Researcher: The target is the membrane-bound lysozyme inhibitor of C-type lysozyme from Cupriavidus necator: CAAAHAARAPGIDGVRFPDVRAVRYQCDGGKTLSVRYFNSPDNQAAVFRIDGKPVLAVSTVSASGARYAGGRYEWWTKGEEGTLRDLMQAENAAPALANCQAKP

The starting antibody Fv is: VH: EVQLVQSGAEVKKPGESLKISCKGSGYTFVNYEIGWVRQMPGKGLEWMGYIFAYYSVKRYSEKFKVQVTISADKSISTAYLQWSSLKASDTAMYYCARGPSSNTGERDTAVWGQGTLVTVSS VL: DIVMTQTPLSLSVTPGQPASISCRSSQSLLNHRGKNYLHWYLQKPGQSPQLLIYEASNRASGVPDRFSGSGSGTDFTLKISRVEAEDVGVYYCMQELKAPYTFGQGTKVEIK

Structure prediction before any mutation:
Amino acid sequence: CAAAHAARAPGIDGVRFPDVRAVRYQCDGGKTLSVRYFNSPDNQAAVFRIDGKPVLAVSTVSASGARYAGGRYEWWTKGEEGTLRDLMQAENAAPALANCQAKP
Amino acid sequence: EVQLVQSGAEVKKPGESLKISCKGSGYTFVNYEIGWVRQMPGKGLEWMGYIFAYYSVKRYSEKFKVQVTISADKSISTAYLQWSSLKASDTAMYYCARGPSSNTGERDTAVWGQGTLVTVSS
Amino acid sequence: DIVMTQTPLSLSVTPGQPASISCRSSQSLLNHRGKNYLHWYLQKPGQSPQLLIYEASNRASGVPDRFSGSGSGTDFTLKISRVEAEDVGVYYCMQELKAPYTFGQGTKVEIK
């Protein structure tokens, strides 16, 4: 049971995300991506749409920047930059979205 | 441990080509970006660009975009910085560096190569 | 390009005294995960730069606790609570929010 509708952060069961941020990206080939980032001290997730379908990608180990994995996709971001890979493609395939830049 | 080892010092004449290297060891090379930083004699640090082989991403500072090529050979964990035609103004120390990780533990801090001195003179 | 401005450009410090270096960016360095992509490096004479502070306030491994970083957004400070002889060199702030990544001009710290 929700204790207070207006104060409650979005979440999944016991995992809460008090910090939610939206970013729009401009990518190569005139493509765009809108990403919502869900943050807490211990958990981070990203939600975006590919071909109209929502993808939930959760933060996983990343050597540099932040990596979010969900379904067939991997979203990597560092600062205002991002790259989307389709993990069903060959390892040497071009990114599904390349050179994405956050828009103000 | 984690290391970036650069190729040795170079003495060149204007107009010559040059390719210097930066070999990573002690970590999974393709999973980190490798950046190149120039330091002209007596001057500060200038970021030139980076390569992130896993994502097939390269970025250059606009100042250096047409002057150098950044590349990597994943099979030998080596990044390269290359000039097709050196100028006297290219005389500088060149560093490769792996920046700090967003998932930082004690072992995921920045790592810099020892530097490669390039001298271009007649 | 994000311009990084350090002040002062030079410091001459009596051993054991505190030192403070300011770094201002031309735009906010706070990213979409709430992190400030601002780093501090020290380049000792004849050496490669070494990381001191990452993401504004986190001390890198092996860095003495006399070094601390603070600030958010556009204004950042590196403090050395008691300067020692081994702290001489040039200190750089660097932003890693948006390529091209940029450094401040450097602050040369000397012992007098």

Where do they meet?

Modeller: The site spans target strands carrying R21, Y37, E74, W76, K78 and R85, the loop from V61 to G65, and the turn at G79 and E80. Numbering is sequential along each chain, and antibody residues are always marked heavy or light. Structures and outcomes alike come from computing and comparing predicted interfaces, not from measurement.

Researcher: Heavy F52 rests against target S64 and W76. What's the verdict on heavy F52V?

Modeller: Neutral. Predicted binding is about the same. Valine keeps W76 but loses S64, so a smaller hydrophobic group seems sufficient. The starting design remains the template, the best so far on which each variant is built.

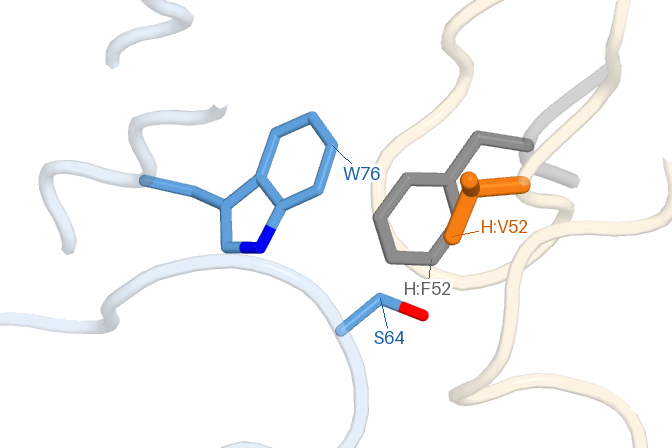
Heavy F52V beside target S64 and W76, with the old side chain gray, the new one orange and target residues blue. Each close-up shows one of several predicted models, with close polar atoms joined by dashes; only those that persist from model to model count as bonds in the text.

Researcher: Light G34 only grazes target R21. Is light G34Q a help, a hindrance or neither?

Modeller: Neither, really, in the prediction. Glutamine lies against R21, but that contact apparently adds little, and the template keeps glycine.

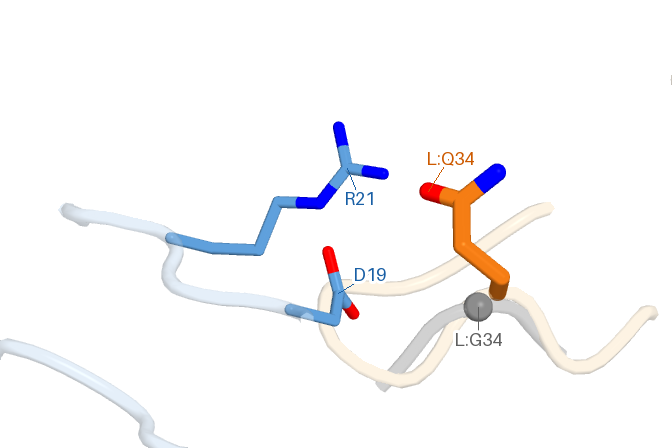
Light G34Q near target D19 and R21.

Researcher: Heavy Y55 hydrogen-bonds to target E74 and packs against E74, W76, T83 and R85. Would heavy Y55W help or hurt?

Modeller: Neither is predicted, so tyrosine stays. Tryptophan extends the packing to target R67 and W75 but gives up the hydrogen bond, perhaps an even trade.

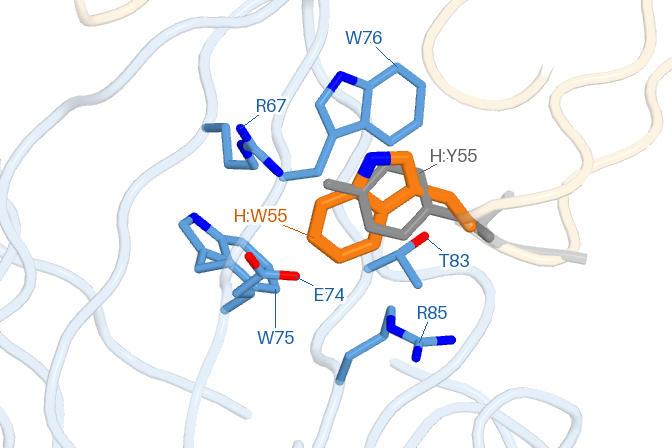
Heavy Y55W among target R67, E74, W75, W76, T83 and R85.

Researcher: Back at heavy F52, against target S64 and W76, tell me if heavy F52G compromises binding.

Modeller: Yes, predicted binding is compromised, and the change is dropped. Glycine holds no stable contact with the target. Since valine is tolerated, W76 probably needs some hydrophobic cover from here, though not necessarily a ring.

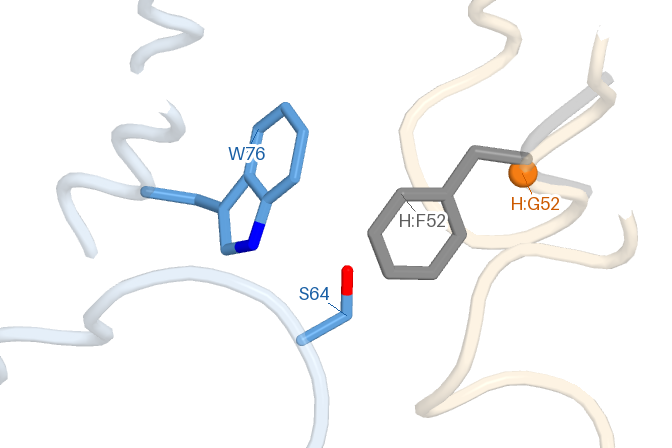
Heavy F52G beside target S64 and W76.

Researcher: The backbone of light N31 hydrogen-bonds to target R21. Light L97 lies on target G79 and E80, pairing backbones with E80. Do light N31D and light L97F together improve complementarity?

Modeller: Yes, modelled binding improves, and this variant becomes the template. Phenylalanine keeps leucine's contacts, while aspartate only brushes R21. Elsewhere, heavy Y54 settles against target E74 and R85. A negative charge near arginine or a broader face over the turn might help, but this variant cannot separate them.

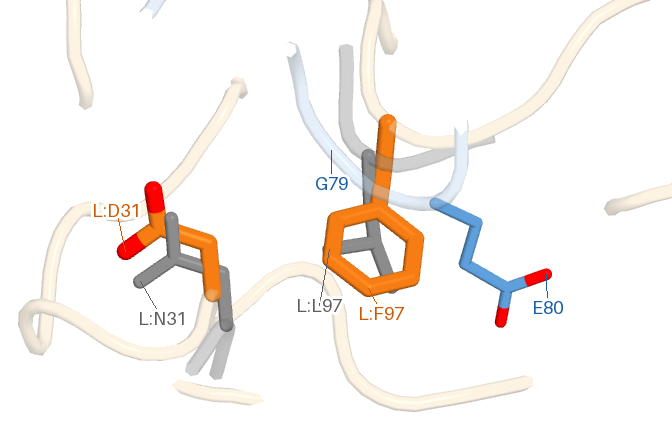
Light L97F and light N31D, with target G79 and E80.

Researcher: Heavy G99, in CDR-H3, has no consistent target contact. What's the verdict on heavy G99D?

Modeller: Mildly favourable: predicted binding improves slightly, and the change joins the template. Aspartate hydrogen-bonds to target S64 and forms a salt bridge with target K78. Heavy S101 loses its hold on target A63, which may offset part of the gain.

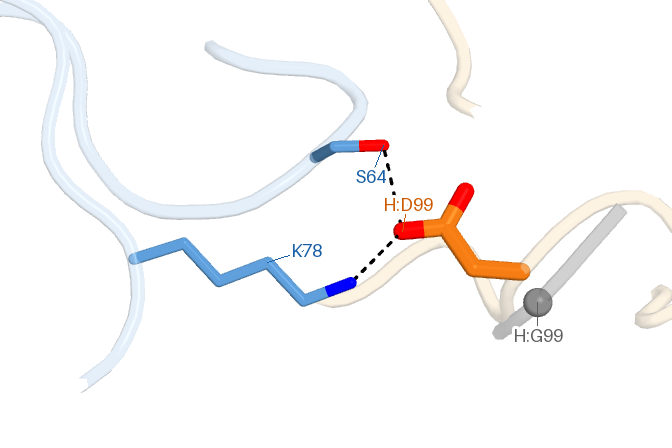
Heavy G99D with target S64 and K78.

Researcher: In this template, heavy Y55 still bonds to target E74 and covers W76, T83 and R85. Is heavy Y55W a help or a hindrance here?

Modeller: Neither, by the prediction, and it is not kept. The larger ring again reaches target R67 and W75 at the expense of the E74 hydrogen bond. Wider coverage alone seems to bring no net benefit.

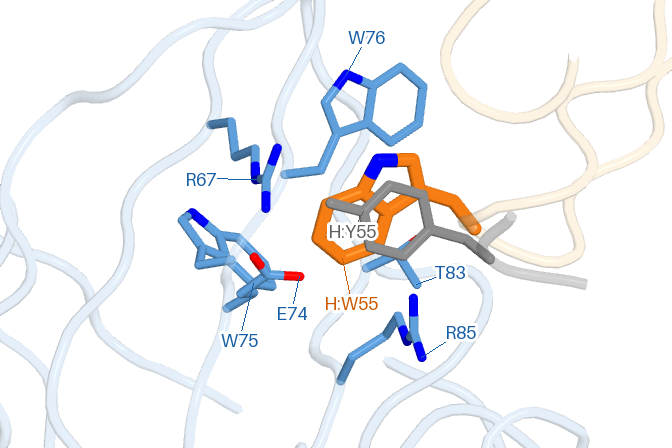
Heavy Y55W against target R67, E74, W75, W76, T83 and R85.

Researcher: Besides that tyrosine, consider light H32, which touches target Y37 and hydrogen-bonds to N39 and Y68, and light E96 and light K98, salt-bridged to target K78 and E80 respectively. Would heavy Y55I with light H32F, light E96W and light K98N help or hurt?

Modeller: Hurt, the model predicts, so the template stands. Isoleucine and phenylalanine still pack but lose the hydrogen bonds to target E74 and Y68. Tryptophan bonds to K78 through its backbone and asparagine hydrogen-bonds to E80, replacing the salt bridges. Losing matched polar partners is a plausible cause, though no single change can be blamed.

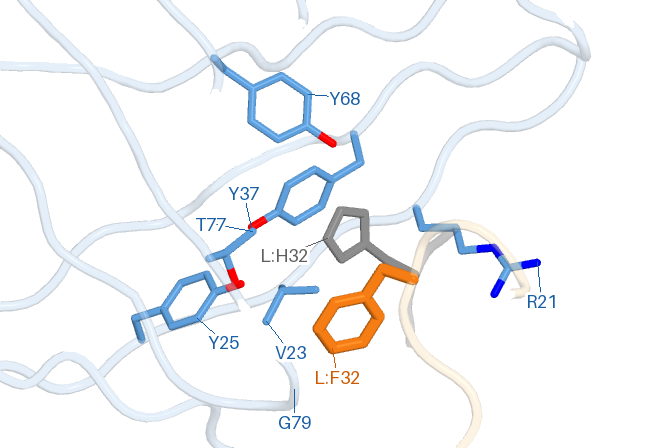
Light H32F near target V23, Y37, Y68 and T77.

Researcher: Heavy E33 forms a salt bridge with target K78 but sits near the like-charged target E81. Heavy G105 and light N36 make no lasting contact, and light A99 skims E81. Do heavy E33L, heavy G105Y, light N36S and light A99T improve complementarity?

Modeller: Yes, computed binding improves, and all four enter the template. Leucine packs against target W76 and K78, and its backbone bonds to S64. Tyrosine reaches target V61, while the light changes add no contacts. Relieving repulsion and adding hydrophobic packing may outweigh the salt bridges lost at heavy 33 and light K98, but the credit belongs to the group.

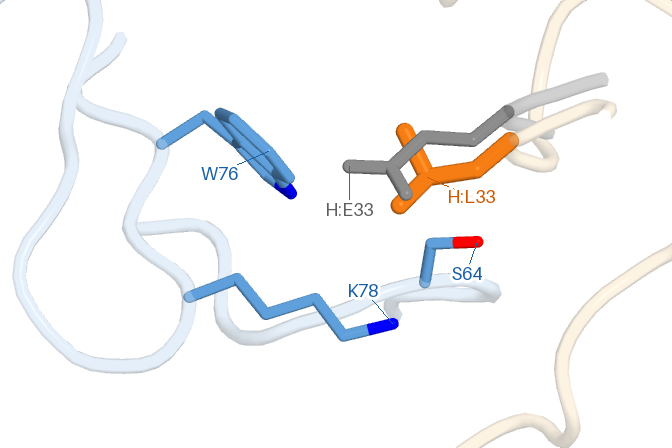
Heavy E33L with target S64, W76 and K78.

Researcher: Heavy D99 engages target S64 and K78, and light F97 covers target G79 and E80. Tell me if reverting both, with heavy D99G and light F97L, compromises binding.

Modeller: No, predicted binding is intact, though no better, so the template is unchanged. Glycine loses aspartate's contacts, while leucine preserves the packing and backbone bond at the turn. Neither earlier change seems essential here, although new contacts from heavy R59 and heavy N103 may compensate.

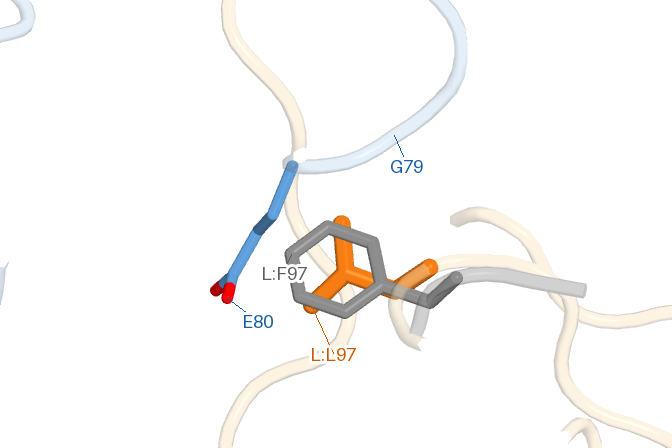
Light F97L beside target G79 and E80.

Researcher: Heavy E106 has no stable partner on the target. What's the verdict on heavy E106F?

Modeller: Neutral, with modelled binding essentially unchanged, so glutamate stays. Phenylalanine finds no partner either, presumably leaving its ring nothing on the target to bury against.

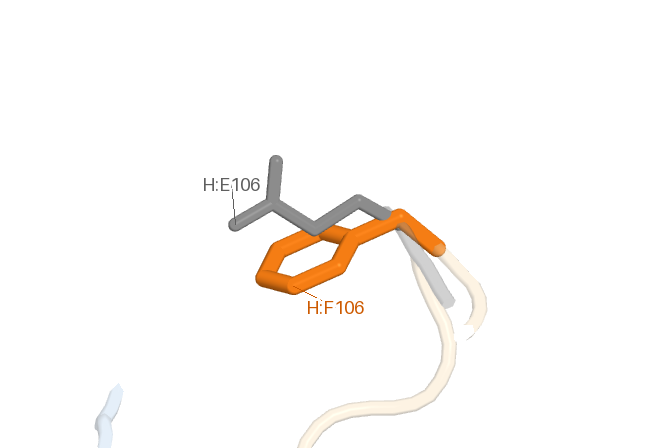
Heavy E106F, with no target residue close enough to draw.

Researcher: Heavy N103 now only grazes target S62. Could you give me your verdict on heavy N103D: a help, a hindrance or neither?

Modeller: Neither, as modelled, and asparagine remains. Aspartate packs against S62, and heavy T104 takes over from heavy Y105 on target V61. The loop appears to redistribute its contacts without gaining overall.

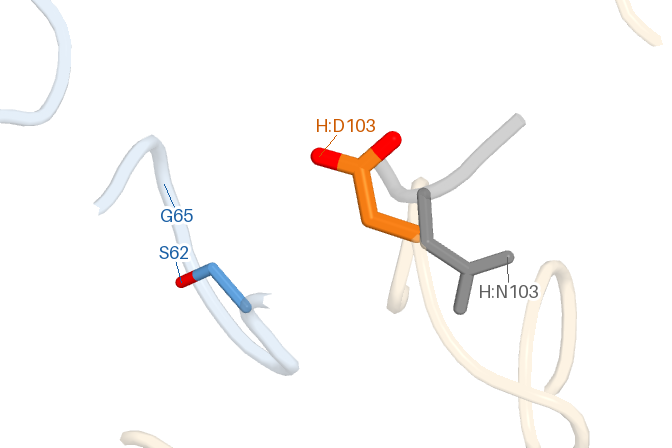
Heavy N103D near target S62 and G65.

Researcher: Heavy Y55 lies across target E74, W76, T83 and R85, hydrogen-bonded to E74. Would heavy Y55K help or hurt?

Modeller: It is predicted to hurt, so tyrosine stays. Lysine contacts target R85 and E91, abandoning E74, W76 and T83. With tryptophan tolerated, this suggests that the patch prefers a broad ring to a flexible charged chain, even with an acidic residue available.

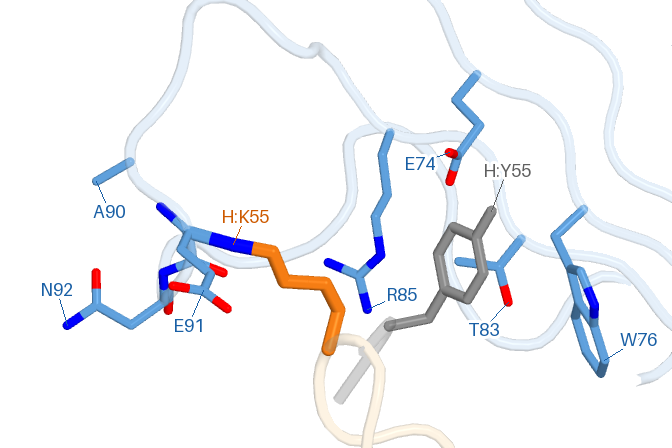
Heavy Y55K among target E74, W76, T83, R85 and E91.

Researcher: Light Y37 presses against target K78 and G79. Tell me if light Y37L compromises binding.

Modeller: It doesn't; it strengthens predicted binding and is carried into the template. Leucine hardly reaches either residue, while heavy Y54 gains packing on target R67. The contacts don't readily explain the result, though less bulk might let the surfaces seat better.

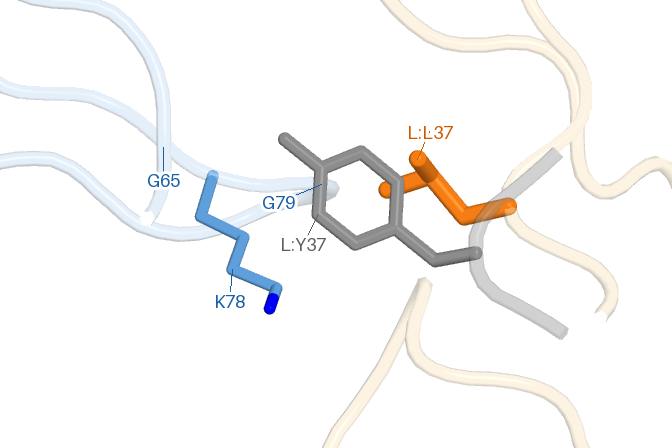
Light Y37L near target G65, K78 and G79.

Researcher: Light D31 brushes target R21, and light H32 sits on target Y37 and T77 while bonding to N39 and Y68. Light F97 covers target G79 and E80, and light Y101 skims K78 and E81. Do light D31Q, light H32I, light F97Y and light Y101D improve complementarity?

Modeller: No, predicted binding worsens greatly, and none is kept. Glutamine bonds to the T77 backbone and aspartate forms a salt bridge with K78. However, isoleucine loses T77 and Y68, and tyrosine loses the backbone pairing with E80. Heavy-chain bonds to target S64 and E81 also disappear, so the combination probably disturbs the fit of both chains.

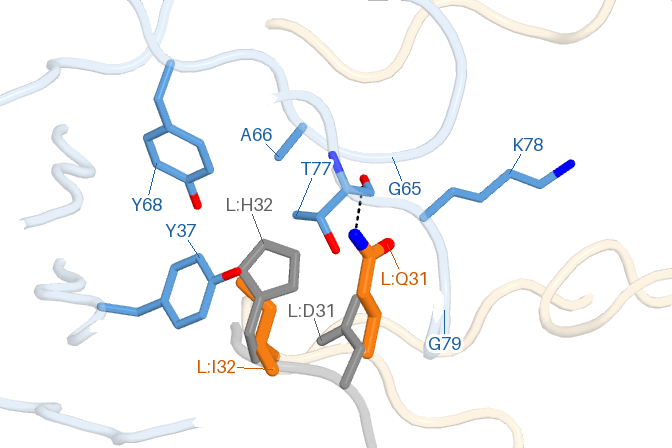
Light H32I and light D31Q near target Y37, Y68, T77, K78 and G79.

Researcher: Heavy N31 pairs backbones with target S64, and heavy Y54 leans on R67. Heavy Y55 engages target E74, W76 and R85, while heavy R59 has a salt bridge to target E81 and a hydrogen bond to target N99. What's the verdict on heavy N31H, heavy Y54M, heavy Y55A and heavy R59Y?

Modeller: Unfavourable, with weaker binding expected, so the template holds. Histidine preserves the backbone bond, but methionine and alanine scarcely reach the target, and the new tyrosine finds no steady partner. Stripping aromatic packing and a charge pair from CDR-H2 is the likely cost, in unknown shares.

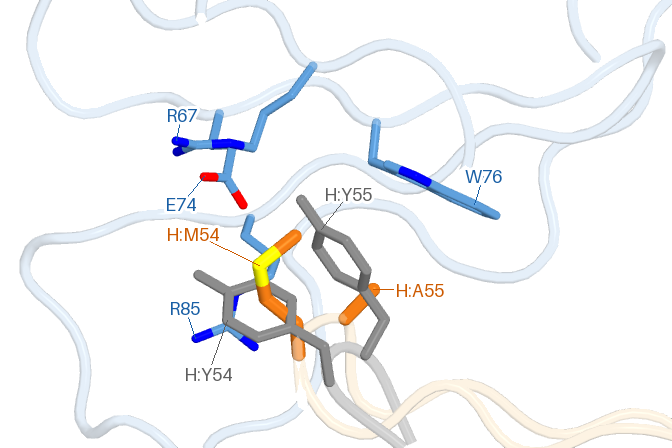
Heavy Y55A and heavy Y54M with target R67, E74, W76 and R85.

Researcher: In CDR-L1, light H32 holds target Y37, N39, Y68 and T77, while light D31, light R33 and light G34 make only glancing contacts around target R21. Are light D31Q, light H32V, light R33L and light G34Q together a help or a hindrance?

Modeller: A hindrance in the prediction, and they are set aside. The glutamines bond to target D19 and the G79 backbone, and leucine packs against target Q44 and A66. Valine keeps target Y37 and N39 but loses Y68 and T77. The new contacts may not repay the loss of histidine's fit, though that change isn't isolated.

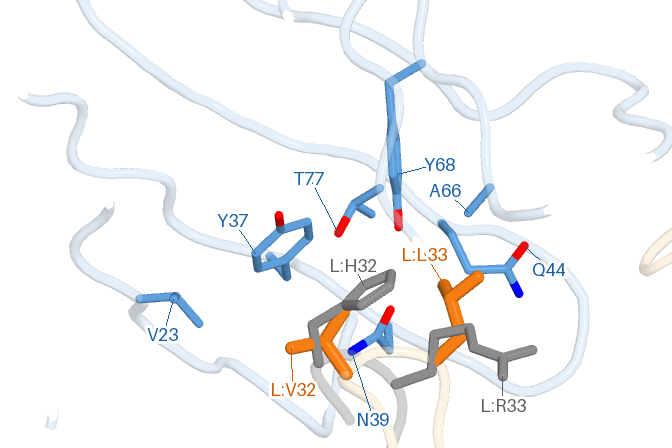
Light H32V and light R33L near target Y37, N39, Q44, A66, Y68 and T77.

Researcher: Heavy Y55 contacts target E74, W76 and R85. Light Q27 and light G34 graze target E80 and R21 respectively, and light E96 is salt-bridged to target K78. Would heavy Y55W with light Q27R, light G34Q and light E96W help or hurt?

Modeller: Hurt, as computed, leaving the template as it is. Heavy W55 packs more widely without the E74 bond, arginine forms a salt bridge with E80, and glutamine bonds to R21. Light W96 touches K78 but cannot pair with its charge. Heavy Y55W and light G34Q are each neutral on earlier templates, so suspicion falls on that lost salt bridge, without clearing light Q27R.

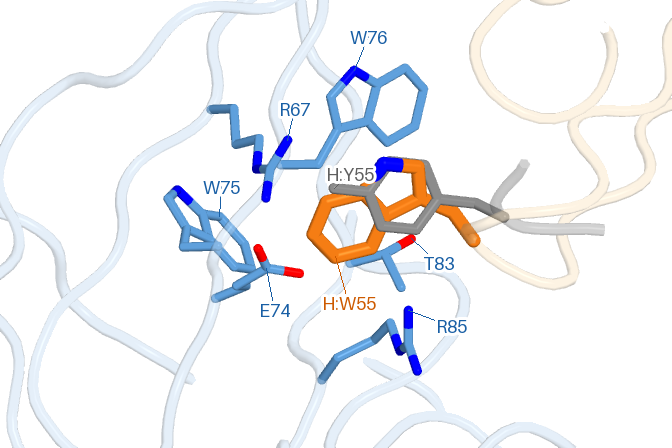
Heavy Y55W with target R67, E74, W75, W76, T83 and R85.

Researcher: Light F97 rests on target G79 and E80 and pairs backbones with E80. Does light F97I improve complementarity?

Modeller: No, predicted binding is about unchanged, and phenylalanine stays. Isoleucine retains the G79 packing and the backbone bond, which may matter more than having a ring.

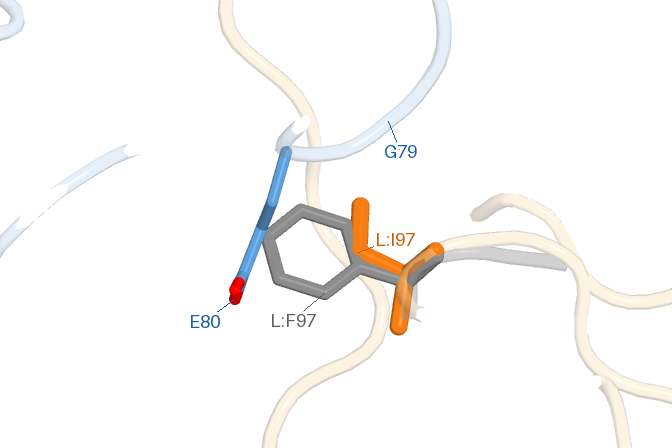
Light F97I beside target G79 and E80.

Researcher: Which design comes out best overall?

Modeller: The current template: VH: EVQLVQSGAEVKKPGESLKISCKGSGYTFVNYLIGWVRQMPGKGLEWMGYIFAYYSVKRYSEKFKVQVTISADKSISTAYLQWSSLKASDTAMYYCARDPSSNTYERDTAVWGQGTLVTVSS VL: DIVMTQTPLSLSVTPGQPASISCRSSQSLLDHRGKSLLHWYLQKPGQSPQLLIYEASNRASGVPDRFSGSGSGTDFTLKISRVEAEDVGVYYCMQEFKTPYTFGQGTKVEIK

It carries heavy E33L, G99D and G105Y, and light N31D, N36S, Y37L, L97F and A99T. Its predicted binding is far better than the starting design's, and its interface is modelled with confidence.

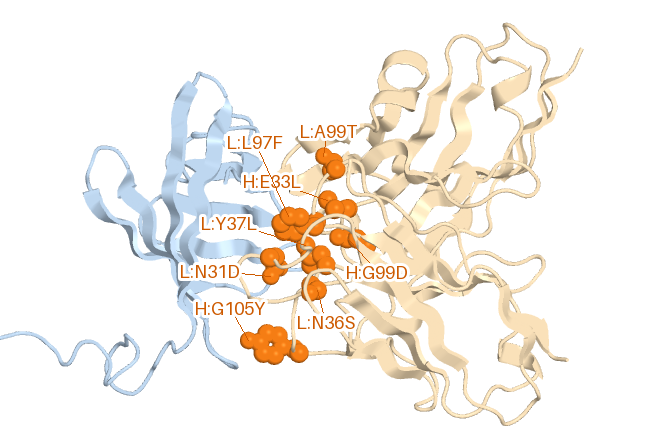
The final complex, with the target pale blue, the binder pale orange and side chains that differ from the start as orange spheres.

Researcher: What does this target want from a binder?

Modeller: The predictions favour hydrophobic cover for target W76: phenylalanine or valine at heavy 52, and an aromatic ring at heavy 55. Around target K78, they favour an acid at light 96, with a small, apparently dispensable contribution from heavy D99, and leucine over tyrosine at light 37. Heavy L33 packs there without placing another negative charge beside target E81, which pairs with heavy R59. Light H32 combines packing with a hydrogen bond to target Y68. The evidence for heavy 33, heavy 59, light 32 and light 96 comes only from combined changes.

The favoured design also keeps backbone bonds to the target loop around S64 and to E80, where light 97 accepts phenylalanine, leucine or isoleucine. The predictions argue against glycine at heavy 52, lysine at heavy 55, and combinations that give up the heavy 55 ring, light H32 or the light E96 salt bridge, even when new contacts form elsewhere.